The target was a multi-ubiquitin domain-containing protein from Bacillota, possibly a single domain of it: MNDHVKETRYYVNGEPYDAMRHKLTVREILEIAGLTPVEDYRLIRENGNKEFTDYNEEVPISKNESFMALYKGVTPTSWR

The starting binder was an antibody Fv with these heavy and light variable domains: VH: EVQLLESGGDLIQPGGSLRLSCAASGVTISDYGMSWVRQAPGKGLEWVSIIYASGLTQYADSVKGRFTISRDNSKNTLYLQMHSLRAEDTAVYYCARGGGFHYMDVWGKGTTVTVSS VL: DIVMTQSPSFLSASVGDRVTITCRASQGNSYHRAWYQQKPGKAPKLLIQAFNRLASGVPSRFSGSGSGTEFTLTISSLQPEDFATYYCQQFYLNRWTFGQGTKVEIK

In silico complex, binder last:
């Protein structure tokens, strides 16, 4: 077994995660972040402000990549 | 009403294999992250594995390479295939539904696995 | 490795007492925090989820608070049905980690 396999650190809404592969789908990024159902969220790569609209798109994960995930609806917090 | 019912726990020798099942009703398990969590006798809770709605799987380091989580969506059933069992795998195994933000909001009754010579 | 440490591990209290259980994570500043109650021979039951929110059906005498690596579960007036073991939980760096548990017994 190669002991040098390393996971890549990335961030969603400031919380750190370790990617087990060099690419993750938008769906996987949101699921791992606990943002489900994933279709309720928008995913944006902060570097360059690229929004990903295809949940099946594979996203390369760069070291310390930072994502912002935004809830799509306007929901008063006092009601949820 | 969401219900999870585990089965397949048994007494087995070290090195043996066992498959646990978790039959679900009142929920479509493929819409959720589904987990196995275990509890050794007199001990605390230990997360074992998850399968996400997408089919992505993750494992605790202690079971990686020996255990495989899977599901059969047509039977609405979660599985844990266990190989190379060790004494430290002795536990009650719970299946649990993941809510948003990684909380486990529904738990089954548990099934007991005992690994002993 | 991430370690969740509960204080105390063991607590003896009387009905009506205010009980506080503290959980400390060795790493993590995550809002992915929960508390579970487990009675002997039963599965755990979710009590508290994100941002100190009570799970459905949980009595208002239970509350959660905290920030950073330290967070607490409080029972404002202990009832006979509250004698159980309590577990904290965090999700951080792709891992679910539970505290070692706090057993609450009647004095």
């Amino acid at each position: 077994m190669n002991d040098h396999v390393k996971e890549t650190r990335y961030y969603v809404n400031g919380e750190p995660y370790d990617a087990m592969r060099h690419k993750l789908t938008v769906r996987e990024i949101l699921e791992i972040a606990g943002l489900t159902p994933v279709e309720d969220y928008r995913l944006i790569r902060e570097n360059g402000n690229k929004e990903f609209t295809d949940y099946n798109e594979e996203v390369p994960i760069s070291k310390n990549e930072s994502f912002m995930a935004l809830y799509k609806g306007v929901t008063p917090t006092s009601w949820r | 009403e969401v219900q999870l019912l585990e089965s397949g726990g048994d007494l087995i020798q070290p090195g043996g294999s066992l498959r646990l099942s978790c039959a679900a009703s009142g929920v479509t398990i493929s819409d959720y992250g589904m987990s196995w969590v275990r509890q050794a006798p007199g001990k605390g809770l230990e997360w074992v594995s998850i399968i996400y709605a997408s089919g992505l799987t993750q494992y605790a380091d202690s079971v990686k390479g020996r255990f495989t989580i899977s599901r059969d969506n047509s039977k609405n059933t979660l599985y844990l295939q266990m190989h190379s069992l060790r004494a430290e795998d002795t536990a009650v195994y719970y299946c649990a539904r993941g809510g948003g933000f990684h909380y486990m909001d529904v738990w089954g009754k548990g099934t007991t696995v005992t690994v002993s010579s | 490795d991430i370690v969740m440490t509960q204080s105390p591990s063991f607590l003896s209290a009387s009905v009506g007492d205010r009980v506080t259980i503290t959980c400390r994570a060795s790493q993590g500043n995550s809002y992915h925090r929960a508390w579970y109650q487990q009675k002997p021979g039963k599965a755990p039951k979710l009590l508290i989820q994100a941002f100190n929110r009570l799970a459905s059906g949980v009595p208002s005498r239970f509350s959660g608070s905290g920030s950073g690596t330290e967070f607490t579960l409080t029972i404002s007036s202990l009832q006979p049905e509250d004698f159980a073991t309590y577990y904290c939980q965090q999700f951080y760096l792709n891992r679910w980690t539970f505290g070692q548990g706090t057993k609450v017994e009647i004095k």

Binder residues carry the prefix H: or L: and are numbered sequentially along each chain; target residues have no prefix. The site combined a helix (R27, E28, E31, I32, A33), the loop after it (G34, L35) and strand residues (R9, E15 to D18). CDR-H2 lay against the helix, CDR-H3 at its end, and CDR-L1 and CDR-L3 along the strands. All structures and binding changes here came from computer prediction, not from experiment.

The starting Fv served as the initial running best, and H:F101Y left its predicted affinity essentially unchanged. Like phenylalanine, this CDR-H3 tyrosine rested on L35 and formed a backbone-to-backbone hydrogen bond with G34. Hydrogen bonds appeared from L:Y31 to E15 and from L:H32 to Y17, without net benefit. The hydroxyl seemed merely tolerated, and the change was not kept.

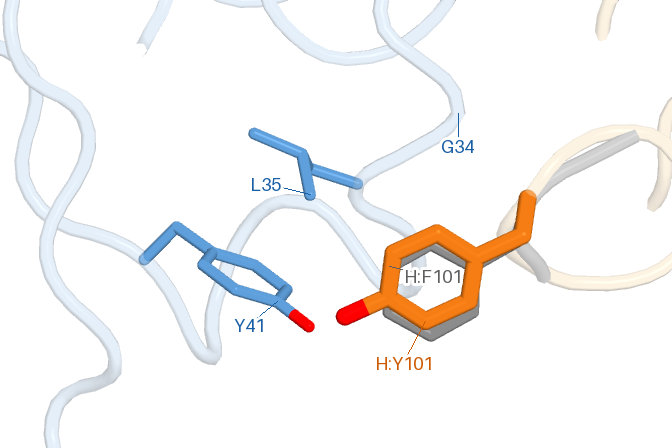
H:F101Y beside G34, L35 and Y41, with the old side chain gray, the new one orange and target residues blue. Dashes in these pictures mark polar contacts in a single prediction; a bond that most other predictions lack is treated as absent in the text.

H:L56F/L:S30R/L:Y31N was predicted to impair binding severely. In CDR-H2, phenylalanine kept leucine's contacts with E28 and I32 and also reached R21. In CDR-L1, however, L:S30 had grazed E15 and L:Y31 had packed against it, whereas neither replacement held a steady contact. H:H102 also lost hold of G34. Losing the tyrosine ring may have mattered, but the three changes could not be separated.

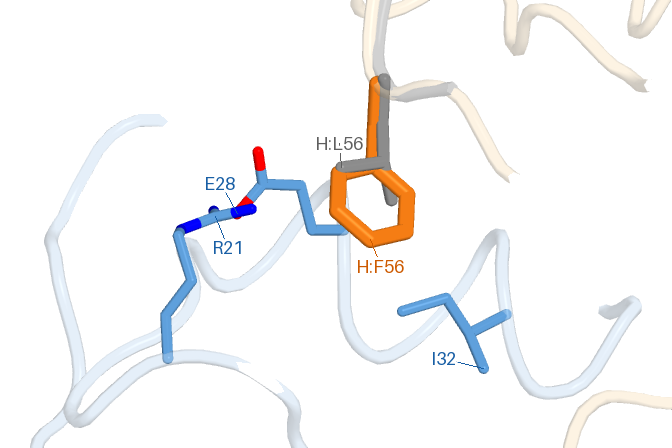
H:L56F with R21, E28 and I32.

With L:H32L, predicted affinity decreased sharply. Histidine and leucine alike only brushed Y17 and A33 from CDR-L1, although H:F101 lost its packing on L35. These contacts hardly explained so large an effect; the flat, polar histidine may have helped position the neighboring loops.

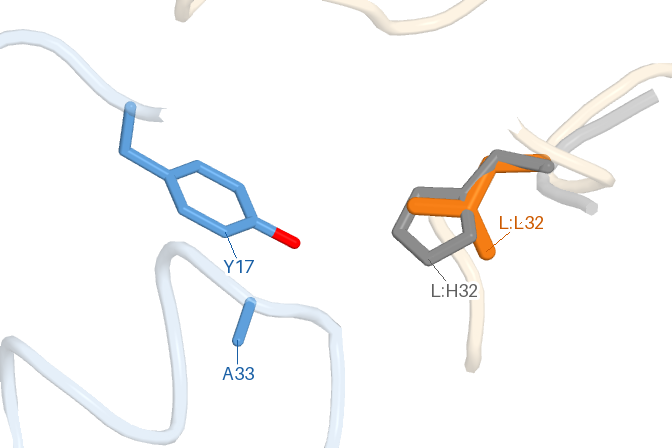
L:H32L near Y17 and A33.

The design H:A53G/H:S54T/L:Y31F was predicted to impair binding. Alanine had scarcely met E31, while glycine formed a backbone hydrogen bond to it. Threonine retained serine's hydrogen bonds to E31 and extended its packing from R27 to E28 and E31. Phenylalanine stayed against E15 and added a backbone hydrogen bond. The contacts did not account for the decline, a reminder that more contacts need not mean a better design.

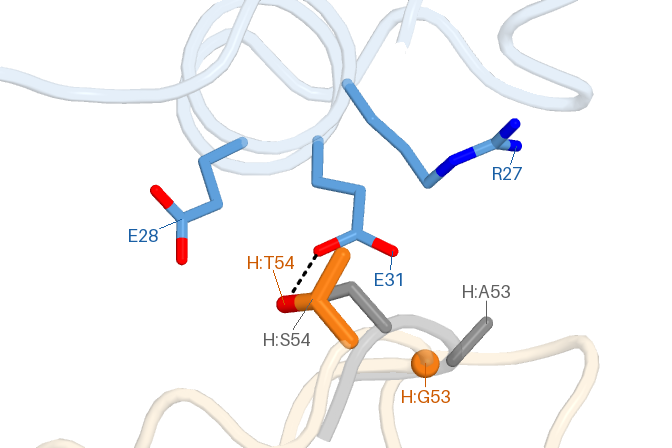
H:S54T and H:A53G with R27, E28 and E31.

Predicted affinity decreased with H:F101S. Serine made no lasting contact, giving up both the packing on L35 and the backbone bond with G34. Since tyrosine had preserved both, a large ring probably held this part of CDR-H3 where its backbone could pair with the target.

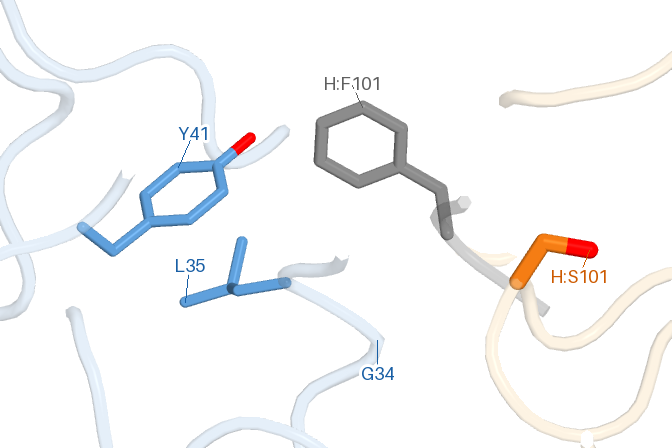
H:F101S near G34, L35 and Y41.

L:Y31D/L:H32W/L:N94H brought a large decrease in predicted affinity. The Fv could no longer be placed reliably, so its new contacts were unknown. The design replaced the ring on E15 with a potentially repelled acid, enlarged the residue near Y17 and A33, and removed the CDR-L3 asparagine that bonded to the D18 backbone. Any of these could have contributed.

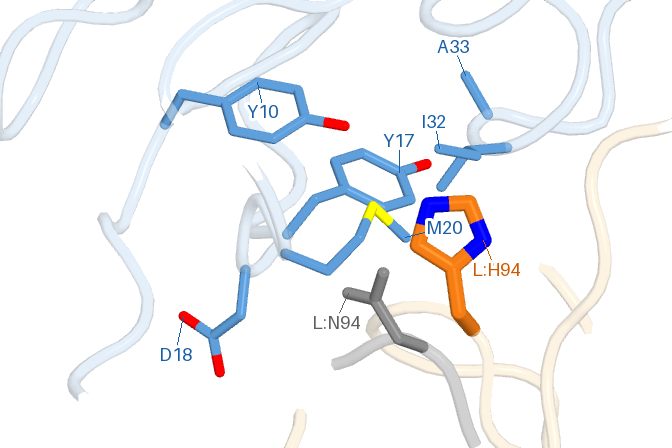
L:N94H, laid onto the earlier design's pose, with Y10, Y17, D18, M20, I32 and A33.

L:Y31I on its own was predicted to impair binding greatly. Isoleucine only skimmed E15, where tyrosine had packed, and H:H102 lost contact with A33, although L:H32 gained a hydrogen bond to Y17. A shorter, branched side chain apparently could not stand in for the tyrosine.

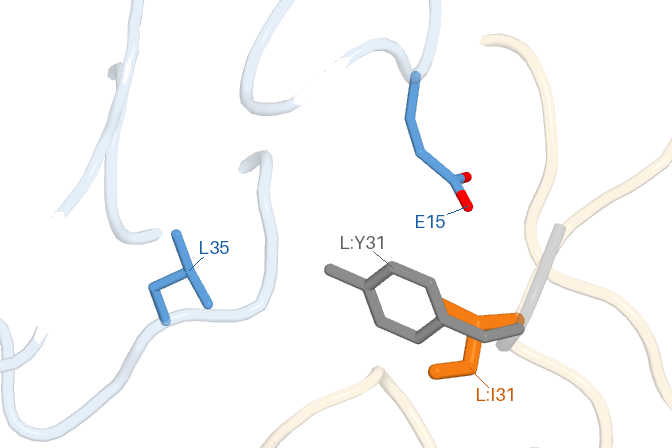
L:Y31I with E15 and L35.

For H:A53G/L:F91P/L:L93P, predicted affinity fell steeply. No dependable binding arrangement emerged. Previously H:A53 had lightly touched E31, while in CDR-L3 L:F91 had lain against Y17 and L:L93 against R9 and P16. Proline restricts the backbone and lacks an amide hydrogen, so two of them may have distorted the loop, though neither was tested alone.

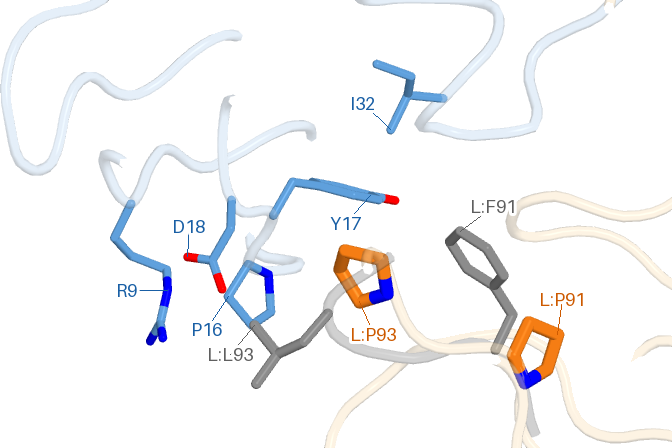
L:L93P and L:F91P, laid onto the earlier design's pose, with R9, P16, Y17, D18 and I32.

H:S54K/L:N29T/L:R53M was predicted to impair binding heavily. The position of the Fv became uncertain. Serine had sat against R27 and hydrogen-bonded to E31, L:N29 had been at the edge of E15, and L:R53 in CDR-L2 had bonded to the R80 backbone. Lysine may have been too long for the serine's place, and methionine could not replace arginine's hydrogen bonding, but their shares were unresolved.

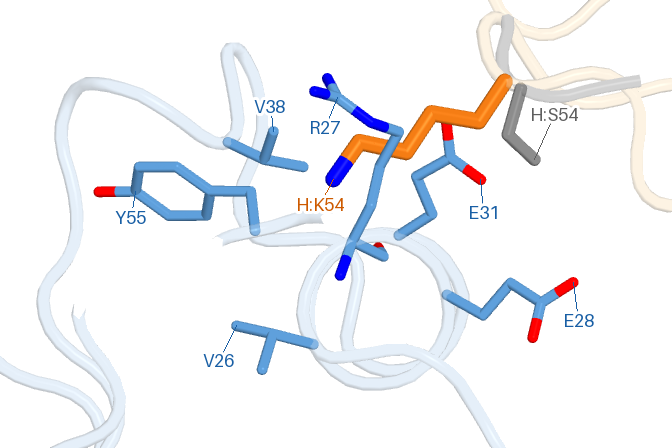
H:S54K, laid onto the earlier design's pose, with V26, R27, E28, E31, V38 and Y55.

A large drop in predicted affinity followed H:Y52K. The CDR-H2 tyrosine had covered E31 and I32, whereas lysine yielded no trustworthy model of the complex. A positive charge near a glutamate was apparently no substitute for a broad ring against the helix.

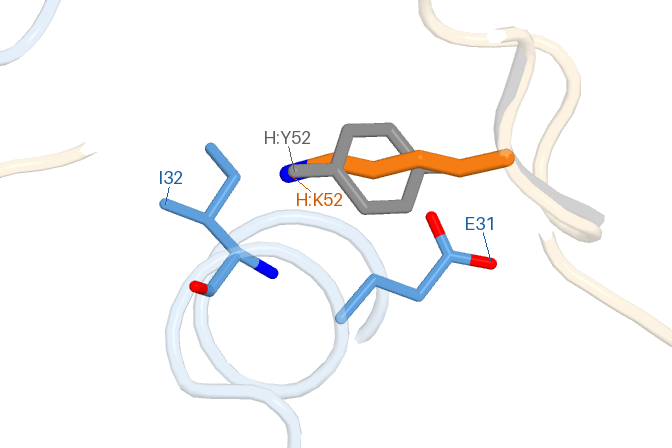
H:Y52K, laid onto the earlier design's pose, with E31 and I32.

L:N94G was predicted to impair binding drastically. Asparagine had packed against D18 and hydrogen-bonded to its backbone; with glycine, the binding mode was unresolved. Removing the side chain probably cost an anchor to the strand and may also have loosened CDR-L3.

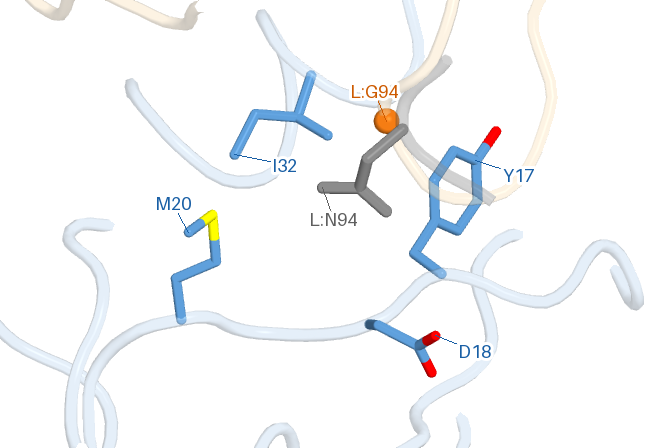
L:N94G near Y17, D18, M20 and I32.

With L:N94D, predicted affinity decreased by a wide margin. Again there was no reliable placement. Aspartate has nearly the shape of asparagine, but cannot donate a side-chain hydrogen bond and brings negative charge close to D18. Together with the glycine result, this suggested that the neutral amide mattered.

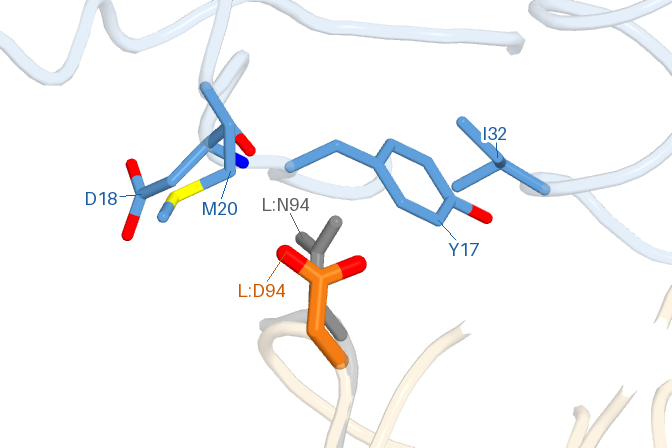
L:N94D near Y17, D18, M20 and I32.

H:Y52I caused a major decrease in predicted affinity. New contacts could not be assigned with confidence. As neither lysine nor isoleucine could replace the tyrosine on E31 and I32, the position probably needed its particular shape or hydroxyl, beyond simple length or hydrophobicity.

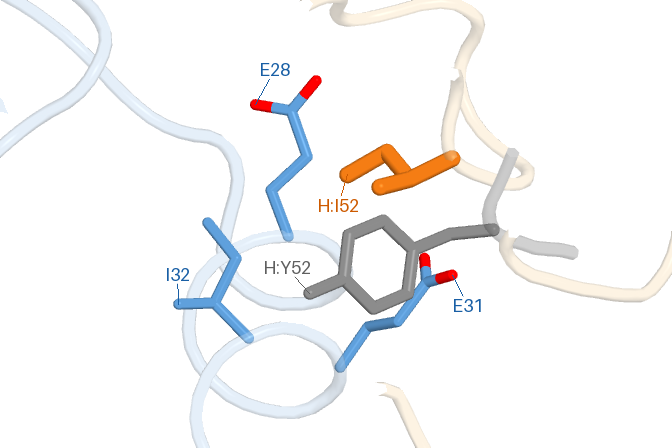
H:Y52I with E28, E31 and I32.

H:F101Y/L:S30E/L:F91Y was predicted to improve binding and became the running best. H:Y101 kept G34 and L35 and also reached W79. L:E30 lightly touched R80, where serine had brushed E15. L:Y91 traded packing on Y17 for a hydrogen bond to the I32 backbone, an interaction a hydroxyl makes possible. Elsewhere, H:H102 bonded to the E31 backbone, L:N29 bonded to E15 and L:L93 packed on Y17, while the packing of H:H102 on A33 and L:N94 on D18 disappeared. Because H:F101Y alone had been neutral, the gain probably involved the light-chain changes, but neither was isolated.

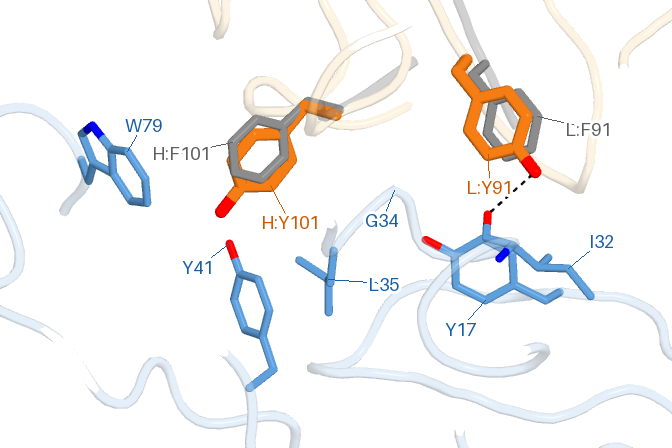
H:F101Y and L:F91Y with Y17, I32, G34, L35, Y41 and W79.

Adding H:G98V to that design increased predicted affinity, giving a new running best. Neither glycine nor valine made steady contact with the target from this CDR-H3 position. Nearby, H:H102 regained its packing on A33 and lost its hydrogen bond to the G34 backbone. The effect was presumably indirect, perhaps because valine restrained a glycine-rich loop.

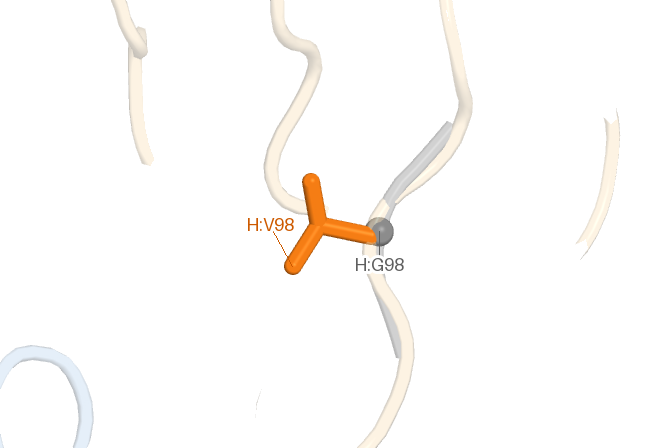
H:G98V, with no target residue close enough to be drawn.

The best design overall carried H:G98V/H:F101Y/L:S30E/L:F91Y. Its modelled interface was confident, and it was predicted to bind far better than the start: VH: EVQLLESGGDLIQPGGSLRLSCAASGVTISDYGMSWVRQAPGKGLEWVSIIYASGLTQYADSVKGRFTISRDNSKNTLYLQMHSLRAEDTAVYYCARVGGYHYMDVWGKGTTVTVSS VL: DIVMTQSPSFLSASVGDRVTITCRASQGNEYHRAWYQQKPGKAPKLLIQAFNRLASGVPSRFSGSGSGTEFTLTISSLQPEDFATYYCQQYYLNRWTFGQGTKVEIK

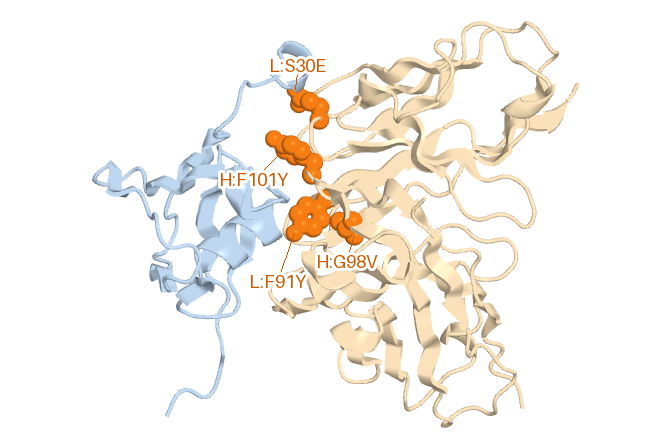
The final complex, with the target pale blue, the binder pale orange and side chains that differ from the start as orange spheres.

Along the helix, the predictions favored tyrosine at H:52 against E31, with a small hydrogen-bonding serine at H:54 and leucine at H:56 on E28 and I32. At the helix end, they favored an aromatic ring at H:101 on L35, with H:H102 and L:Y91 bonding to the target backbone. Along the strands, the preferred design used asparagine at L:94 for the D18 backbone and at L:29 for E15, with L:Y92 and L:L93 covering P16. Several of these residues were never varied alone, so their roles rested mainly on modelled contacts.

The predictions also favored keeping L:H32 and L:Y31, the latter ending up against R80, and placing valine at H:98, away from the target. They disfavored trading the rings at H:52, H:101 or L:31 for non-aromatic side chains, putting glycine or an acid at L:94 and, less certainly, introducing prolines into CDR-L3.